# Reviewing nanobody mutations against ClgR

ClgR is a bacterial transcriptional regulator, and the sequence used here may be just one of its domains. The site spans several helices and a connecting loop, with acidic side chains set among hydrophobic ones. The binder is a 121-residue nanobody, numbered sequentially along its chain rather than by an antibody scheme.

Target sequence: MVLVRQEIGDVLRDFRLQKGRTLRQVASKASVALGYLSEVERGQKEASSEILASVAEALDTPISVIMHEVGDRIAVLEGLSTPSVPDSLPDDLVAEFDADMMVR

Starting nanobody: QVQLQESGGGVVGPGGSLRLACAFSGRTFSIWAIAWFRQTPGEERDFVAAITMRRGSLSYGDFVEGRFTITRDNAKNTVNLQMNFLKPEDTADYYCAAIAPVSRTLRVQYWGQGTQVTVSS

All structures and changes in binding described here are predictions, not measurements. Each round mutates the current lead and is compared with it. Mutated residues always belong to the nanobody.

## Round 1: S30→Q and R54→L

S30 in CDR1 hydrogen-bonds to target E69, while R54 in CDR2 sits near the like charge of target R104. The variant shows poorer predicted binding. No reliable pose emerges, so neither mutation can be singled out. The starting design remains the current lead.

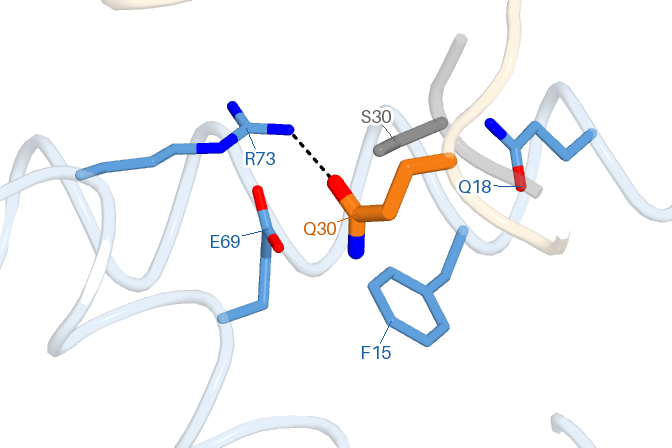
S30→Q near target F15, Q18, E69 and R73, with the old side chain gray, the new one orange and target residues blue. Each close-up shows one of several predicted models, with close polar atoms joined by dashes; only those that persist from model to model count as bonds in the text.

## Round 2: S30→F and W32→Y

This round replaces S30, the partner of target E69, and its CDR1 neighbor W32, which lies against target E96 and F97. The model suggests higher affinity, and both mutations enter the current lead.

The pose shifts. F30 rests on target Q18, and Y32 hydrogen-bonds to target E69, plausibly taking over the serine's role. Nanobody T28 and I31 now reach target F15 as F29 lets go. The gain may come from this whole rearrangement.

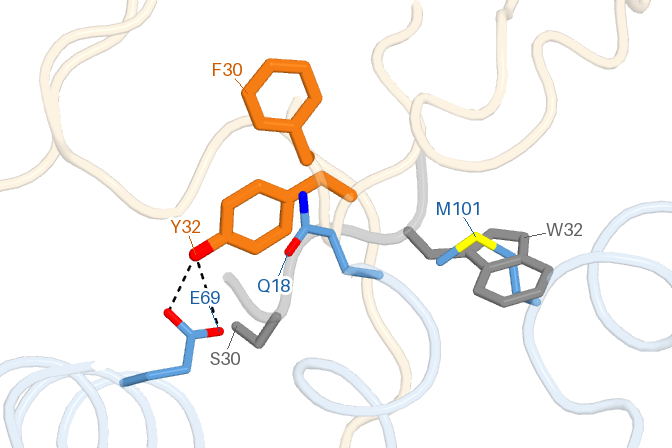
W32→Y and S30→F with target Q18, E69 and M101, the old binder overlaid on the new pose.

## Round 3: I31→M and L106→N

I31 contacts target F15, Q18 and E69, and L106 in CDR3 leans on target F97. Against the current lead, predicted binding is judged far worse, and both are dropped. The pose is uncertain, but a polar amide is probably a poor partner for the phenyl ring that leucine covered.

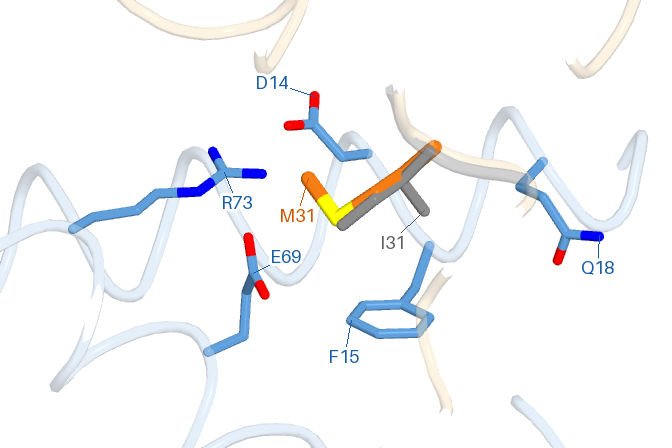
I31→M overlaid on the earlier pose, near target D14, F15, Q18 and E69.

## Round 4: F29→M and Y32→W

F29 has no stable contact, while Y32 hydrogen-bonds to target E69. Introducing these mutations keeps predicted affinity about level, and neither is retained.

The pose moves again: W32 returns to target E96 and F97, M29 takes up target F15 and Q18, and nanobody R27 pairs with target E69 and D72. Nanobody T28 and I31 lose target F15, suggesting an even trade between CDR1 arrangements.

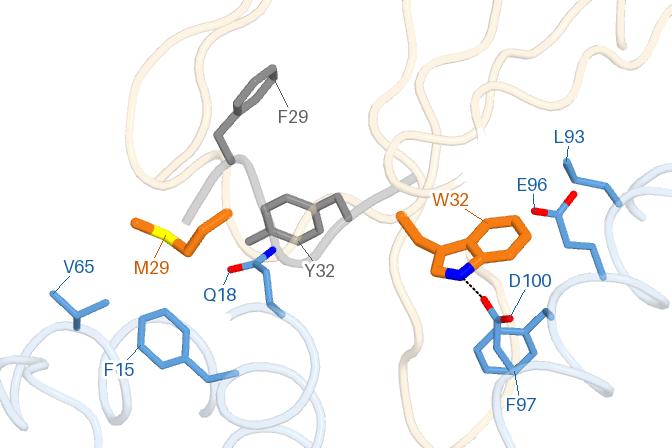
Y32→W and F29→M with target F15, Q18, L93, E96 and F97.

## Round 5: F30→Y and Q109→H

F30 touches target Q18, and Q109 in CDR3 hydrogen-bonds to target E69 while resting on target V76. The variant shows much poorer predicted binding and is discarded. Histidine may not reproduce glutamine's reach, but without a dependable pose the cause stays open.

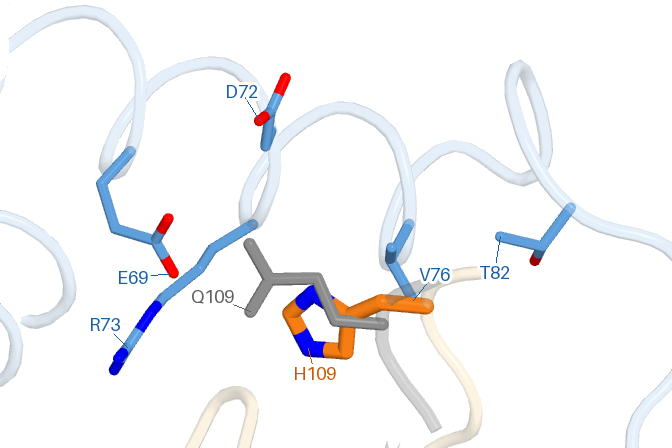
Q109→H near target E69, D72, R73 and V76.

## Round 6: V108→F and Y110→N

In CDR3, V108 only grazes target V76, whereas Y110 lies against target D72 and hydrogen-bonds to it. The model puts affinity far lower, so the current lead stands. No pose is trustworthy. Crowding by the new ring and loss of the tyrosine's contacts are both possible causes.

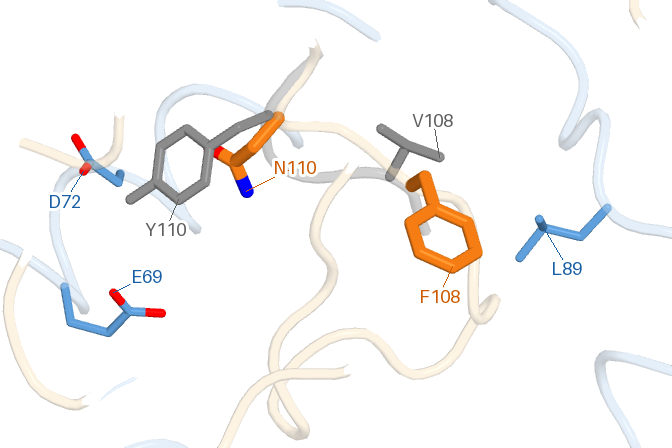
V108→F and Y110→N overlaid on the earlier pose, near target E69, D72 and L89.

## Round 7: R27→F

R27 in CDR1 lies along target P62 and V65. This variant's predicted binding is judged far worse, and arginine stays. The old contacts do not explain it, since they are hydrophobic, and the new pose is unreliable. Arginine's flexibility or its charge may matter on this acidic target.

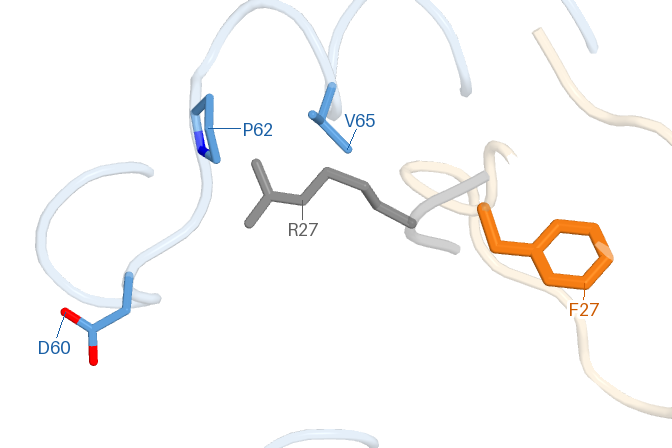
R27→F overlaid on the earlier pose, near target D60, P62 and V65.

## Round 8: T28→N and A33→Y

T28 contacts target F15, and A33, also in CDR1, sits against target F97. Introducing the pair sharply lowers predicted affinity, and it is set aside. No firm pose results, though tyrosine may be too large where alanine already meets the target.

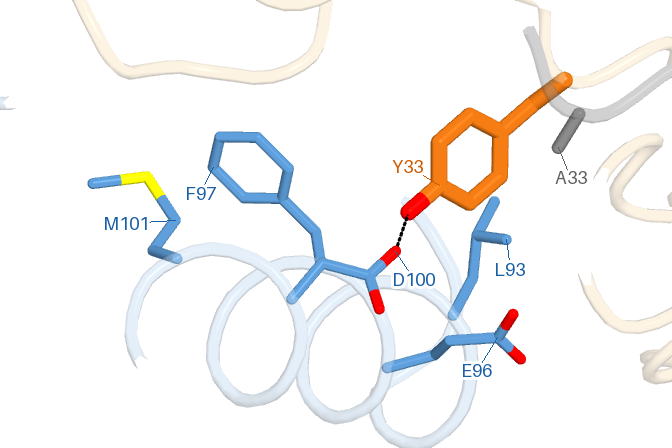
A33→Y near target L93, E96, F97 and M101.

## Round 9: I31→L and Y110→D

I31 touches target F15, Q18 and E69, and Y110 engages target D72. The variant shows essentially unchanged predicted binding and is not adopted.

L31 preserves isoleucine's contacts and adds target D14, while D110 has no lasting partner. Nanobody T28 hydrogen-bonds to target E69 as Q109 releases it. The tyrosine's contacts therefore look dispensable, at least when others compensate.

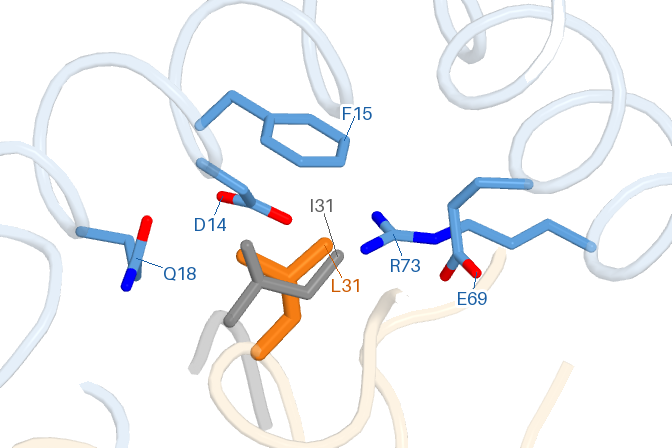
I31→L with target D14, F15, Q18 and E69.

## Round 10: I31→R

I31 is a hydrophobic side chain beside target F15, Q18 and the acidic E69. The model suggests that arginine raises affinity, and R31 joins the current lead.

R31 forms salt bridges with target D14 and E69. A long cation spanning these acids probably outweighs both the nearby positive charge of target R73 and nanobody Y32's lost hydrogen bond to target E69.

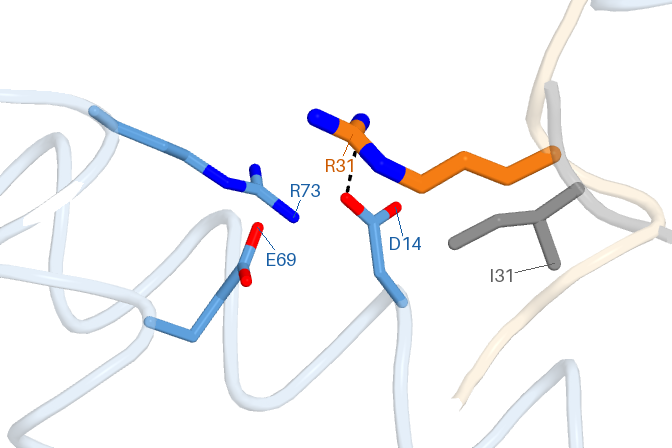
I31→R with target D14, E69 and R73, the old binder overlaid on the new pose.

## Round 11: R27→V and R54→H

R27 now rests on target F15 and V65, and R54 forms a salt bridge with target D100. Predicted binding is judged worse, so both arginines stay.

V27 touches target F15 and Q18, nanobody T28 loses those same contacts, and H54 merely brushes target D100. Disturbed CDR1 packing or the loss of positive charge could be responsible.

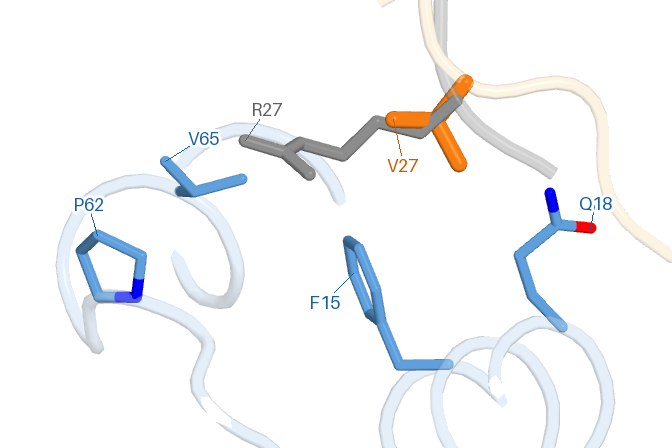
R27→V with target F15, Q18, P62 and V65.

## Round 12: R31→H and R104→E

R31 bridges target D14 and E69. Nanobody R104, in CDR3, pairs with target D10, touches target Q6 and hydrogen-bonds to the backbone of target R42. Introducing these mutations greatly lowers predicted affinity, and neither is kept. The pose is unresolved, but glutamate facing target D10 would likely turn attraction into repulsion.

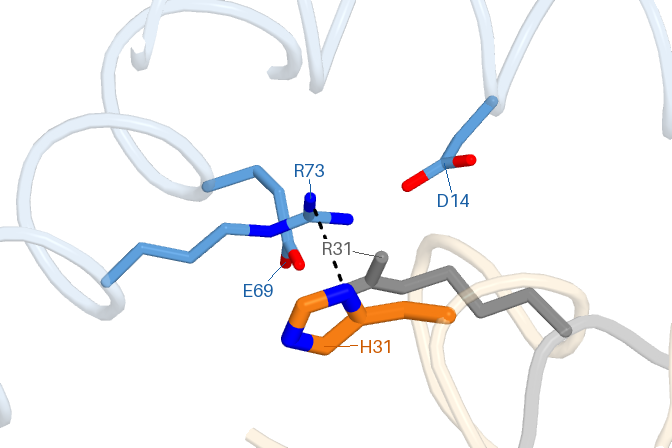
R31→H near target D14, E69 and R73.

## Round 13: R31→T and Y32→L

R31 holds its salt bridges, while Y32 now only skims target E69 and F97. The variant shows about the same predicted binding, leaving the current lead in place.

T31 makes no persistent contact, but L32 settles on target F97, and nanobody F29 gains target F15 and V65. Hydrophobic packing apparently offsets the lost charge pairing, so R31 seems helpful but replaceable.

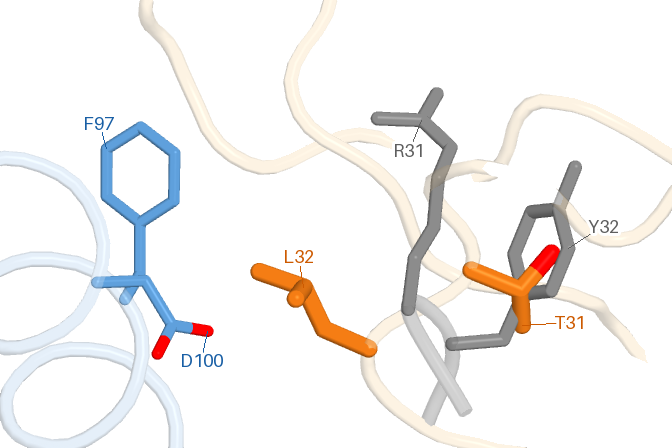
R31→T and Y32→L with target F97 and D100, the old binder overlaid on the new pose.

## Round 14: R27→K and Y110→L

R27 contacts target F15 and V65, and Y110 hydrogen-bonds to target E69 and D72. The model leaves affinity far lower, and the pair is dropped.

K27 makes only a backbone hydrogen bond with target Q18, and L110 finds no regular partner. Since round 9 tolerated losing the tyrosine, position 27 is a suspect, and charge alone may not suffice there.

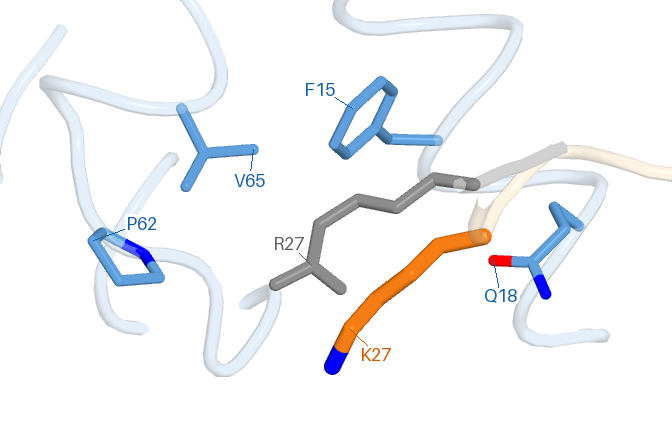
R27→K with target F15, Q18, P62 and V65.

## Round 15: F29→M and P101→L

F29 is in marginal contact with target Q18, and P101 in CDR3 sits on target F97 and M101. Predicted binding is judged better, and both mutations pass into the current lead.

M29 remains peripheral, and L101 keeps proline's partners. Nanobody S103 gains a hydrogen bond to target E7 and Q1 a backbone one with target E69, while R54 loses its salt bridge. Leucine may fill the hydrophobic patch better or relax CDR3, though its effect is not isolated.

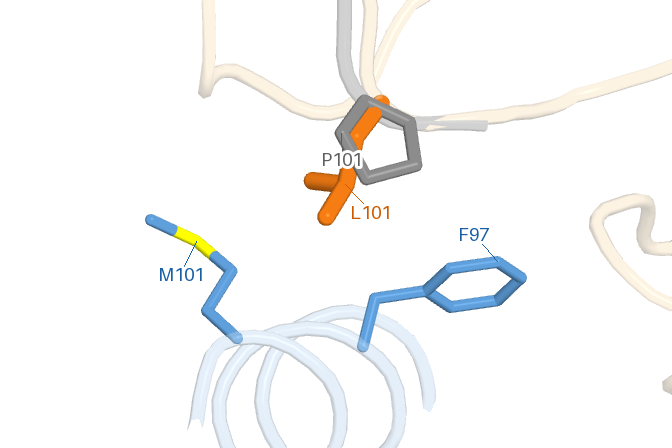
P101→L with target F97 and M101.

## Round 16: T52→I and S57→D

In CDR2, T52 touches target E96 and S57 hydrogen-bonds to it. Introducing the pair lowers predicted affinity substantially, so it is not carried forward.

I52 extends to target L93 and F97, but D57 puts a negative charge beside target E96. Repulsion in place of a hydrogen bond probably overwhelms any extra packing.

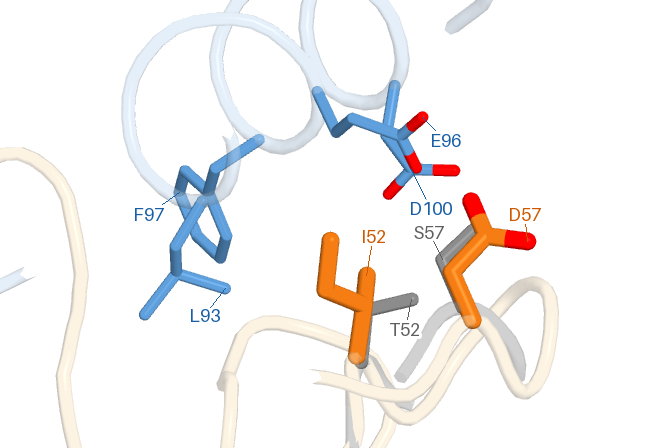
T52→I and S57→D with target L93, E96, F97 and D100.

## Round 17: R27→Y and S103→D

R27 lies on target F15 and V65, while S103 in CDR3 hydrogen-bonds to target Q6 and E7. The variant shows poorer predicted binding and is not retained.

Y27 keeps arginine's contacts, but D103 disengages and nanobody R31 loses its salt bridges. Aspartate is probably unwelcome beside target E7, although either mutation could contribute.

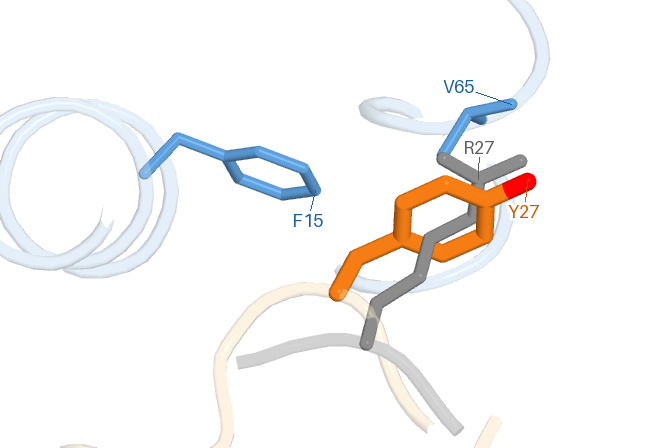
R27→Y with target F15 and V65.

## The final design

The best design is the one from round 15, carrying F29→M, S30→F, I31→R, W32→Y and P101→L. It is predicted to bind far better than the start, with moderate confidence in the modelled interface.

Final nanobody: QVQLQESGGGVVGPGGSLRLACAFSGRTMFRYAIAWFRQTPGEERDFVAAITMRRGSLSYGDFVEGRFTITRDNAKNTVNLQMNFLKPEDTADYYCAAIALVSRTLRVQYWGQGTQVTVSS

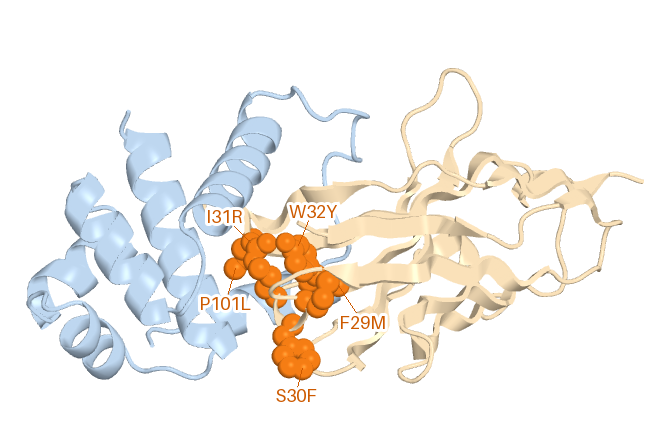
The final complex, with the target pale blue, the binder pale orange and side chains that differ from the start as orange spheres.

## What ClgR wants from a binder

The predictions favor cations and hydrogen-bond donors facing the target's acids. Nanobody R31 meets target D14 and E69, nanobody R104 meets target D10, and nanobody R55 meets target E96 and D100. Small hydroxyl side chains at nanobody positions 57 and 103 suit target E96 and E7, respectively, while nanobody Q109 and Y110 bond to target E69.

They also favor hydrophobic cover for target L89, L93, F97 and M101, supplied by nanobody F47, I99, L101 and L106, with a small residue at position 33. Nanobody V102 covers target V76 and L77. Arginine is the preferred residue at nanobody position 27, against target F15 and V65: every variant replacing it fares worse, though only phenylalanine is tested alone. CDR1 positions 29, 31 and 32 are more adaptable.

The models argue against acids at nanobody positions 57, 103 and 104, bulk at 33 and a polar residue at 106. Each of those warnings rests on paired mutations and remains an inference.